# A nanobody against a DUF1896 family protein

The target was a DUF1896 family protein, or possibly one domain of it: MEAILQQKLHDYIVSHNPELLLKLQENFSLTTYISDKVAVTMAMVKSLIQEGRTPYDIEELALQEMTAELRPSKFLYLKNILEEEFPDEYNKFSEAGVLTYELVNLIDACQEIFQNAEFSEANEDNRFLRYAVIAQVHDYLL

The starting binder was this nanobody, numbered sequentially along the chain, as is the target: QVQLQESGGGLVQPGGSLRLSCAASGTTSNLYRMGWYRQAPGKERELVASIYGNGATIYAESVEGRFTISRDNVKNTLYLQMNSLKPEDTAMYYCRDGPHGSWGQGTQVTVSS

Modelled complex:
């Protein structure tokens, strides 16, 4: 069970939070971060096994618990904005192999906007937040 | 916190060359791009060239083929080789590390007959 959850958390971070992945790799902390998160979750996993939950349900609930502080993904939010609202720049960065670097830079450039809005699952569809982020992306790209 | 100091500007004739240097003090991050920017009188500051942690480079269309950005990780120094200079390249040139890096004093490049 632990090894399965470690792989699932790793795969989640790679796809949803590459800015975290890169920072952990730079600090040589990736393996420790993943093992610590899974270890903390194992008490919940043991309780769910005793409740007779299926392995599929246990893995899903455990992943939701381990990723709660990582949701929603600012990386994917900005990737969508860049792709939809700035497609020429998106394609240029993709073709040059620098899209991930630019998106990580954009997360930092938008940090105050995300903080002031308290970016969360509750407001990730808010159009006024989206307009503010689009304006900041436009200024970043100039 | 990184502090950057630009140098290498000057007066040059059209068609000439200059090499700008940007010395970094402190730790730079491979997570961010480094870049050269310029600001002509009465215009907004614009990104001229970028270099990334993987070595990839991007150039503004107006300088592509004429300017080359490079990085010496041992000396912690960013360079901009500027060839075939035009009067339109006249500007104050700045280097920057990431989207929140401080703007320094810059180095003036003047291209004039």
């Amino acid at each position: 069970m632990e090894a399965i959850l470690q792989q699932k958390l790793h795969d989640y971070i790679v796809s949803h939070n590459p800015e975290l992945l890169l920072k952990l790799q730079e600090n040589f902390s990736l393996t420790t971060y993943i093992s610590d998160k899974v270890a903390v979750t194992m008490a919940m996993v043991k309780s769910l096994i005793q409740e007779g939950r299926t392995p599929y349900d246990i893995e899903e609930l455990a992943l939701q618990e381990m990723t709660a502080e990582l949701r929603p993904s600012k990386f994917l939010y900005l990737k969508n904005i860049l792709e939809e609202e700035f497609p020429d720049e998106y394609n240029k960065f993709s073709e040059a192999g620098v899209l991930t670097y630019e998106l990580v830079n954009l997360i930092d450039a938008c940090q105050e906007i995300f903080q002031n809005a308290e970016f969360s699952e509750a407001n990730e569809d808010n159009r006024f937040l989206r307009y503010a982020v689009i304006a900041q992306v436009h200024d970043y790209l100039l | 916190q990184v502090q950057l100091q630009e140098s290498g500007g000057g007066l040059v004739q059209p068609g000439g060359s200059l090499r700008l240097s940007c010395a970094a003090s402190g730790t730079t991050s491979n997570l961010y791009r480094m870049g050269w920017y310029r600001q002509a009188p009465g215009k907004e500051r614009e990104l001229v060239a970028s270099i990334y942690g993987n070595g990839a480079t991007i150039y503004a269309e107006s300088v592509e083929g004429r300017f080359t950005i490079s990085r010496d990780n041992v000396k912690n120094t960013l360079y901009l080789q500027m060839n075939s200079l035009k009067p339109e390249d006249t500007a104050m040139y700045y280097c920057r590390d990431g989207p929140h890096g401080s703007w320094g004093q810059g180095t003036q490049v003047t291209v004039s007959s």

All structures and binding outcomes here were predicted by computation rather than measured.

## Side chains of the CDR loops

Relative to the starting design, Y32R + I58A was predicted to bind worse. In CDR1, Y32 had packed against the target's N105 and D108, while I58 in CDR2 had rested on the target's K92, F93 and A96. The mutant had no reliable pose, so its contacts could not be read. Alanine may have been too small to cover that largely nonpolar patch, but losing the tyrosine ring could have mattered as much.

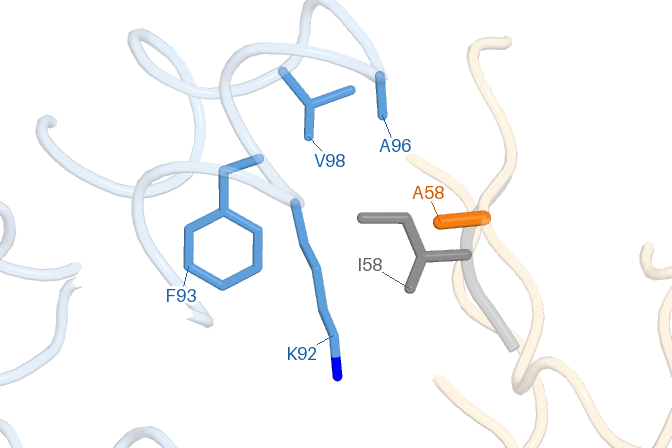
The I58A change beside the target's K92, F93, A96 and V98, with the old side chain in gray, the new one in orange and target residues in blue. Only one of the repeated predictions is pictured each time, with dashes for its possible hydrogen bonds; only those that persist from model to model count as bonds in the text.

When we introduced Y32T + Y52R, we saw looser predicted binding than with the starting design. Y52 in CDR2 had lain against the target's V98, Y101 and E102 and hydrogen-bonded to E102. Tyrosine suits such a mixed surface because it offers both a flat ring and a polar tip. Arginine might in principle pair with E102, but no dependable complex emerged, and the cost could not be divided between the two lost tyrosines.

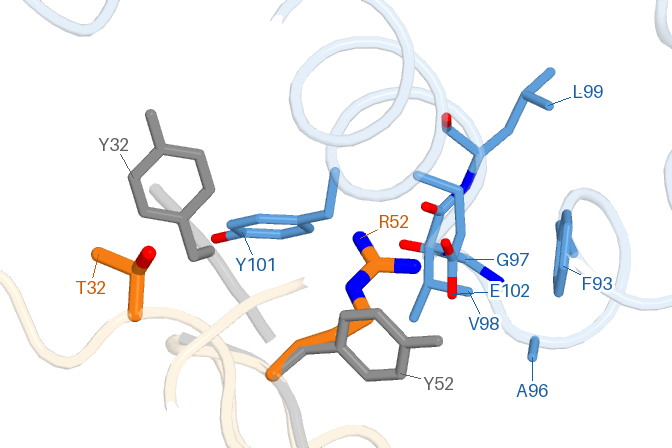
Y52R and Y32T, laid onto the earlier design's pose, near target residues including V98, Y101 and E102.

For A56N + H100R, the predicted effect on binding was favorable. A56 in CDR2 had only grazed the target's A96 and V98, whereas N56 hydrogen-bonded to the backbone of A96. In CDR3, H100 had hydrogen-bonded to the target's D108; the longer, positively charged R100 formed a salt bridge with it and a hydrogen bond to the target's Q111. The binder's R33 also gained a backbone hydrogen bond to the target's N105. Either change could have helped, and both were carried forward in the best design so far.

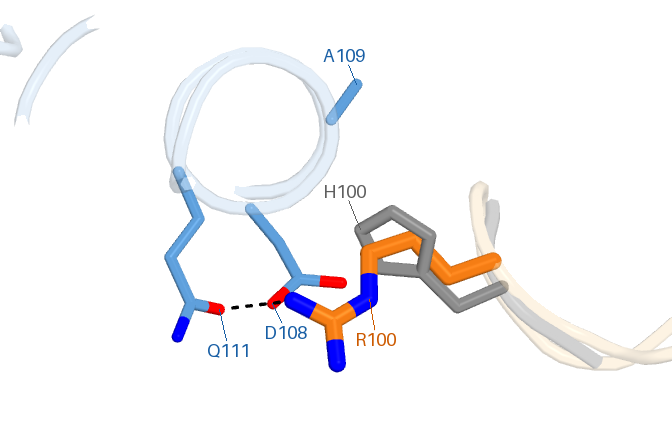
H100R beside the target's D108, A109 and Q111.

## Around the target's E26, Y101 and E102

Compared with the best design so far, N30H + G53D was expected to bind far worse. N30 in CDR1 had made a backbone hydrogen bond to the target's E26, and G53 in CDR2 had just brushed the target's Y101. The mutant could not be placed with confidence. Aspartate added bulk where there had been no side chain, and negative charge near an acidic surface, either of which may have been costly.

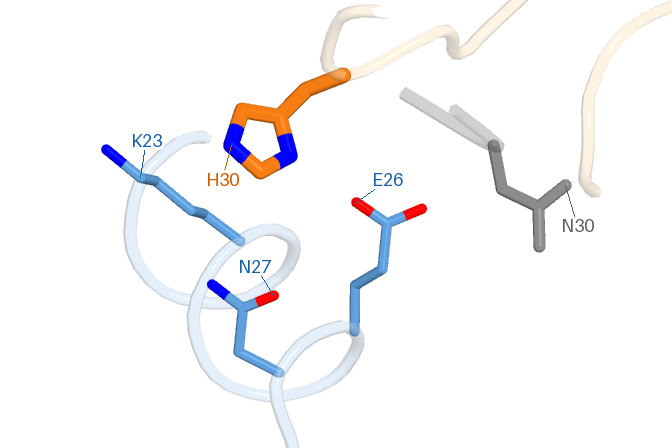
N30H, laid onto the earlier design's pose, near the target's K23, E26 and N27.

With R33S + I58F, predicted binding held about steady. R33 in CDR1 had packed on the target's E102 and Y140 and formed a salt bridge with E102; serine offered only a hydrogen bond to the target's N105. F58 leaned on the target's K92 and F93, where isoleucine had covered F93, A96 and V98. The binder's N56 gained a hydrogen bond to the backbone of target G97, while a few contacts from CDR1 and CDR3 fell away. Either the salt bridge was dispensable or the gains offset it. Neither change was kept.

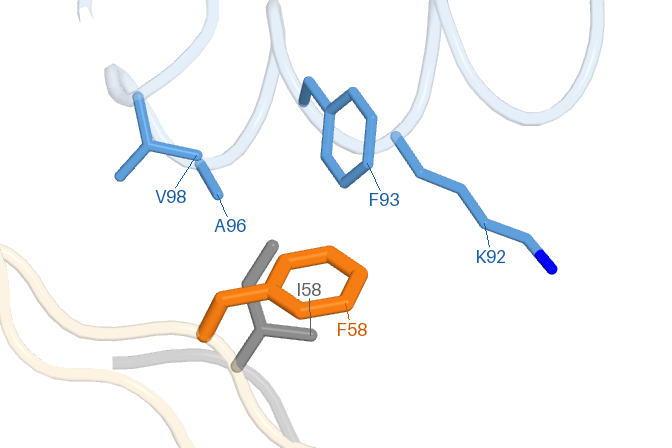
I58F beside the target's K92, F93, A96 and V98.

The predicted effect of R33Y + N54F + R100K was strongly unfavorable, and no trustworthy pose was found. The binder's R33 and R100 had formed salt bridges with the target's E102 and D108, respectively. N54 in CDR2 had hydrogen-bonded to the backbone of target G97 and lain against target Y101. Phenylalanine has no polar group to replace the amide, and lysine keeps arginine's charge but not its broad hydrogen-bonding head. Any of the three changes could have been responsible.

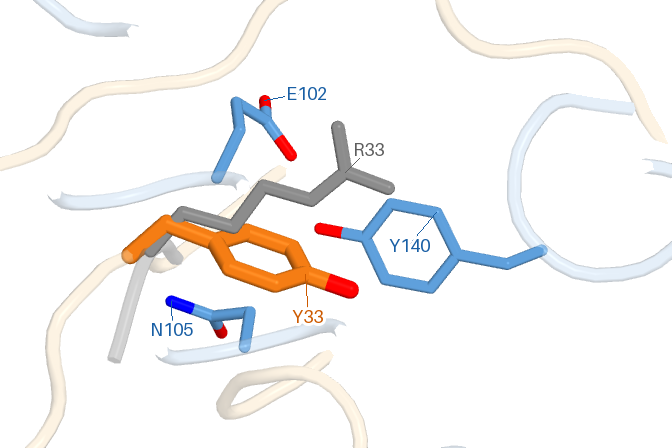
R33Y, laid onto the earlier design's pose, near the target's E102, N105 and Y140.

## CDR3 and its neighboring loops

Relative to the best design so far, L31I + G98K was predicted to bind better. G98 in CDR3 had hardly touched the target's N105, but K98 formed a salt bridge with the target's E102 and packed on Y140. The pose shifted, and the binder's R96 gained hydrogen bonds to the backbone of target D139 and Y140. CDR1 loosened: L31 had packed on the target's L22 and K23, whereas I31 made no lasting contact, and the loop's hydrogen bonds to target E26 disappeared. The lysine was the more obvious source of the gain, though it was not tested alone. Both changes were kept.

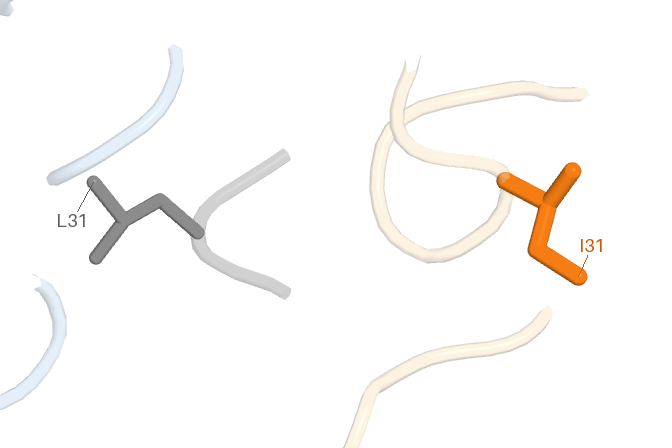
L31I, with the old binder laid onto the new pose and no target residue near enough to be drawn.

Introducing I58L + P99A gave much looser predicted binding, with no convincing pose. The binder's I58 had covered the target's K92, F93, A96 and V98, and P99 in CDR3 had packed on the target's N105. Leucine preserves isoleucine's size and nonpolar character. Alanine, by contrast, frees a backbone that proline restrains, so a less ordered CDR3 was one plausible explanation.

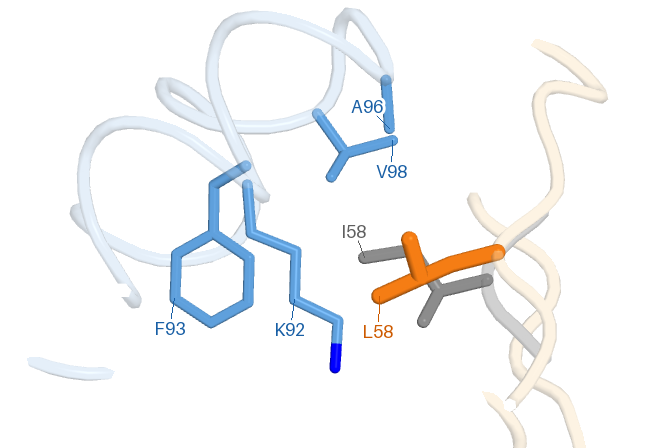
I58L beside the target's K92, F93, A96 and V98.

For R33L + G53R + T57K, the computed effect was strongly unfavorable. In the shifted pose, the binder's R33 had paired with the target's D108, and leucine made no stable contact in its place. In CDR2, K57 lost threonine's faint touch on target A96. R53 did gain a salt bridge to the target's E26 and packing on Y101, yet an attractive new contact did not ensure a better design. The lost charge pair, or strain from replacing glycine, may have outweighed it.

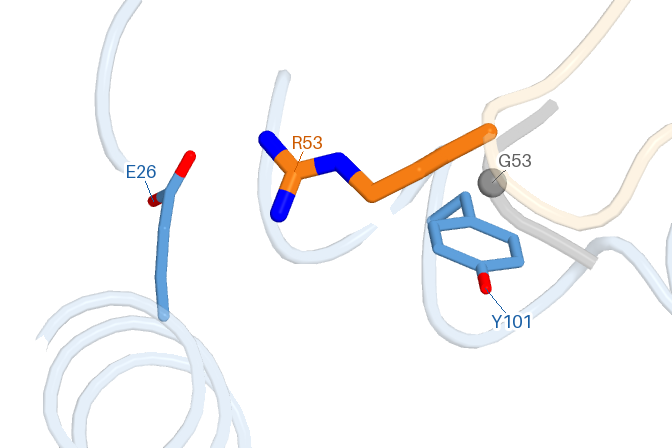
G53R beside the target's E26 and Y101.

Against the best design so far, Y52F + N56K + R96Y was expected to bind far worse. F52 lacked the hydroxyl with which tyrosine could hydrogen-bond to the target's E102. The binder's N56 had bonded to the backbone of target A96, and its R96 to the backbone of target D139 and Y140, besides packing on L142. No reliable pose remained. Disturbing these separate polar anchors together probably explained the loss, although none could be singled out.

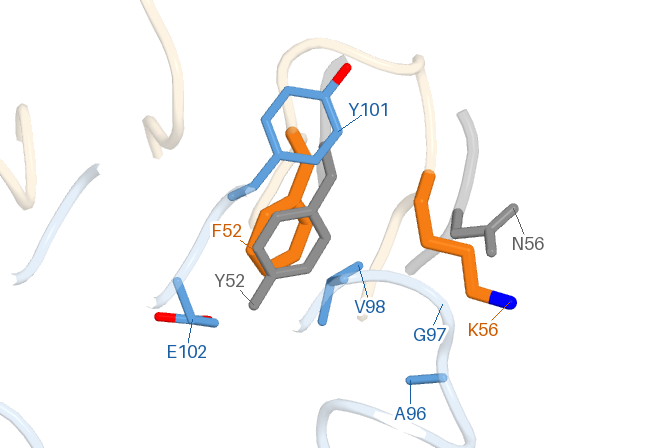
Y52F and N56K near the target's A96, G97, V98, Y101 and E102.

When we introduced M34Q + P99A, we saw much looser predicted binding. Neither residue at CDR1 position 34 held a contact with the target, and A99 only skimmed the target's N105, where proline had packed. The binder's R96 lost its bonds to the target backbone and K98 its salt bridge to target E102, while CDR1 regained some contacts. P99A had now appeared in two mutants that fared badly, which cast suspicion on it without isolating it.

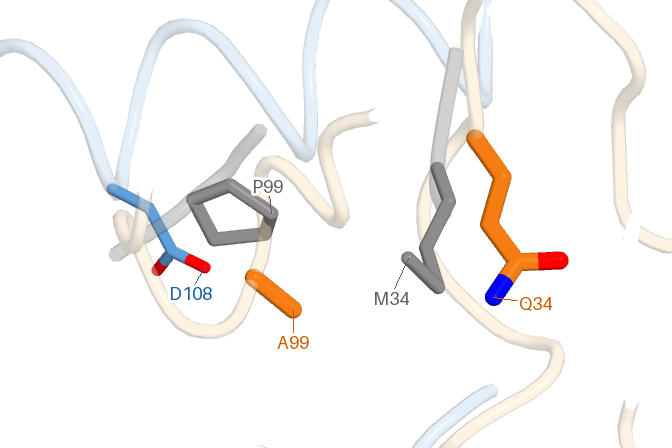
P99A and M34Q, with the old binder laid onto the new pose and the target's D108 drawn.

## CDR1 and the helix bearing L22, K23 and E26

The predicted effect of T28I + M34Q + I58L was favorable. CDR1 positions 28 and 34 had no persistent target contact before or after, and L58 covered less than isoleucine had, packing on just the target's F93 and A96. The pose moved again: the binder's S29 and N30 regained hydrogen bonds to target E26, and I31 packed on target K23, while the R96 bonds and the K98 salt bridge were lost. The changed residues' own contacts did not explain the gain.

All three changes were carried forward. Because M34Q and I58L were acceptable here, P99A became the likelier cause of the two earlier losses that involved it.

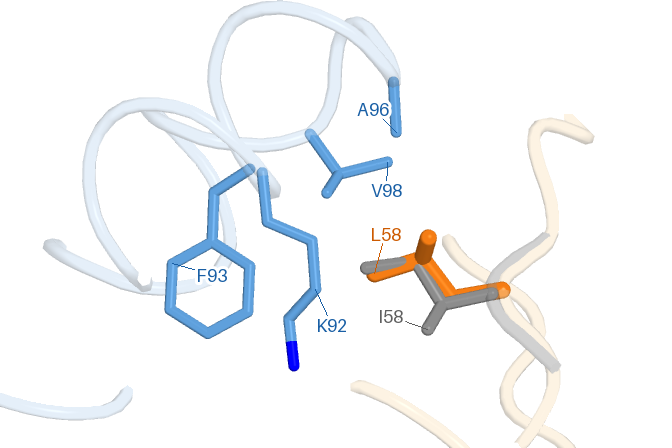
I58L beside the target's K92, F93, A96 and V98.

Relative to the new best design so far, I31F + Y32F was predicted to bind far worse. The binder's I31 had fitted against the target's L22, K23 and E26. F31 kept L22 and reached the target's V104 but left K23 and E26, and the binder's N30 lost its backbone bond to E26. F32 still packed on target D108. The larger ring at 31 may have displaced the loop, though the missing hydroxyl at 32 could also have contributed.

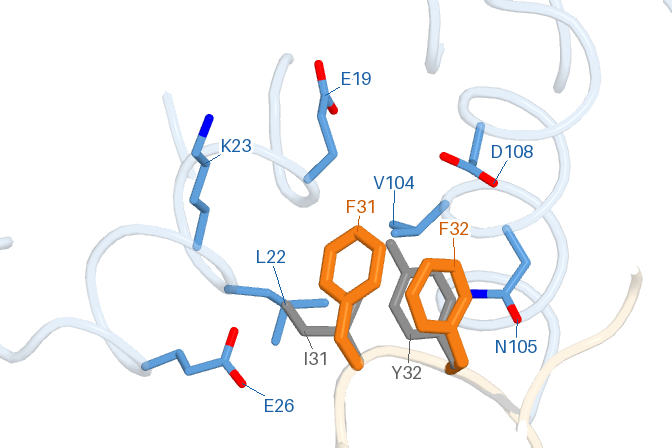
I31F and Y32F among target residues including L22, K23, E26, V104 and D108.

With N30D + I31L + R100H, predicted binding was looser. The binder's D30 and L31 kept the contacts of their predecessors, and Y32 gained a hydrogen bond to target D108. In CDR3, however, R100 had by now been packing on the target's A109 and forming a salt bridge with D139, and the shorter, mostly uncharged histidine held neither. That was the clearest loss, although placing aspartate beside the target's acidic E26 may also have hurt.

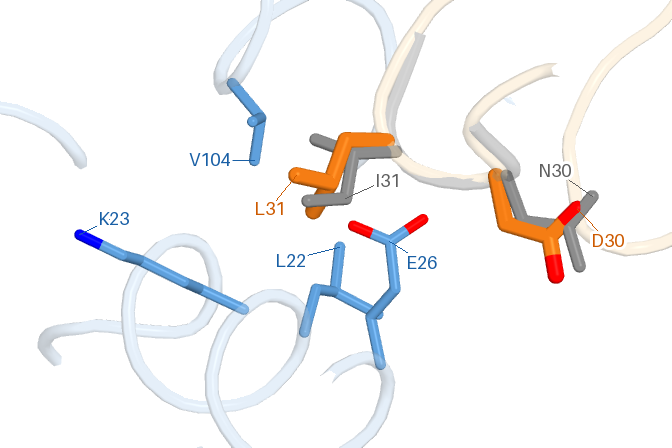
I31L and N30D beside the target's L22, K23, E26 and V104.

For I31Q + R33A, the expected effect was strongly unfavorable. The binder's Q31 packed on target K23 and hydrogen-bonded to E26, but gave up L22 and the backbone bond to N105. A33 lost arginine's salt bridge to target E102, which the binder's K98 took over, while N56, P99 and R100 each lost some contact. Since serine at 33 had been tolerated in an earlier mutant, losing nonpolar packing at 31 may have been an important part of the cost.

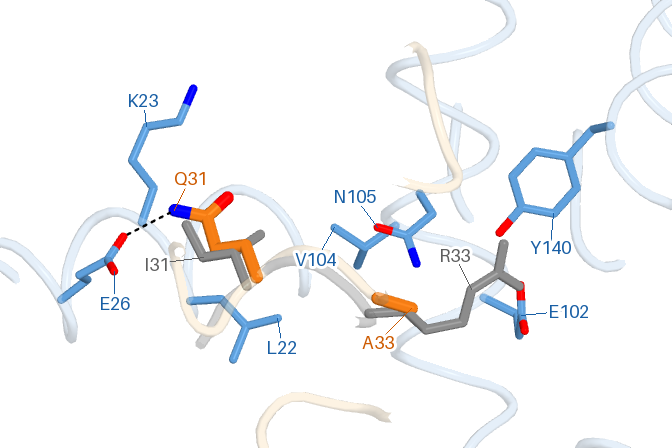
I31Q and R33A among target residues including L22, K23, E26, E102 and N105.

Compared with the best design so far, I31V + P99M was predicted to bind worse. The binder's V31 still packed on the target's L22, K23 and E26 but lacked the backbone bond to N105. M99 touched the target's N105 and Y140 just as proline had. The binder's N56 lost its bond to target G97, and R100 moved from target A109 toward D108. With so much packing preserved, a slightly poorer fit at 31 or a more flexible CDR3 seemed plausible causes.

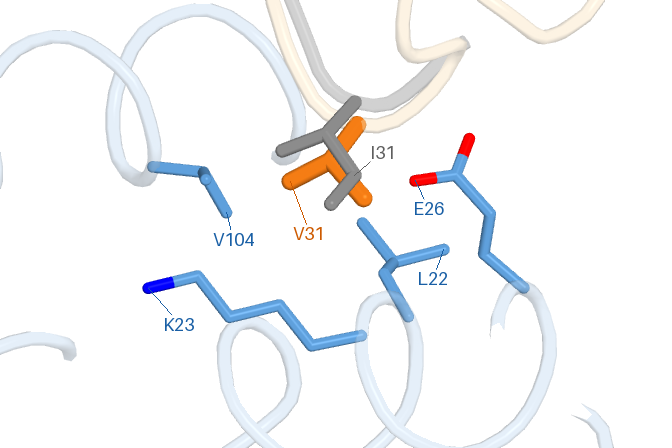
I31V beside the target's L22, K23, E26 and V104.

## The whole interface

The best design overall carried T28I + L31I + M34Q + A56N + I58L + G98K + H100R. It had a confidently modelled interface and was predicted to bind far better than the starting design.

Its sequence was: QVQLQESGGGLVQPGGSLRLSCAASGTISNIYRQGWYRQAPGKERELVASIYGNGNTLYAESVEGRFTISRDNVKNTLYLQMNSLKPEDTAMYYCRDKPRGSWGQGTQVTVSS

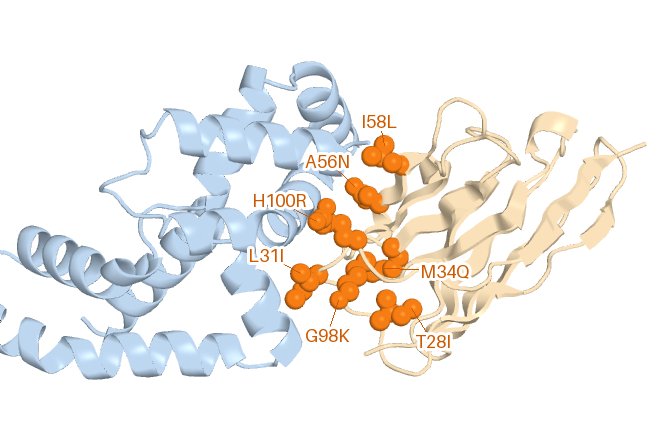
The final complex, with the target in pale blue, the binder in pale orange and the side chains that differ from the start as orange spheres.

The predictions favored a binder that met this acidic, largely helical surface with positive charge and well-fitted packing. In CDR1, that meant a medium-sized aliphatic residue at 31 against the target's L22, K23 and E26, with S29 and N30 bonding to E26, Y32 resting on D108 and R33 pairing with E102. In CDR2, it meant tyrosine at 52 against the target's V98, Y101 and E102, asparagines at 54 and 56 to bond with the target backbone at A96 and G97, and a sizeable nonpolar residue at 58 over F93. In CDR3, it meant proline at 99 against the target's N105 and Y140, and arginine at 100 within reach of D108 or D139.

The predictions disfavored mutants that replaced the binder's P99, Y32 or Y52, put a charged side chain at 53, or made 31 aromatic or polar. Every mutant combined several changes, so these preferences remain inferences about individual positions.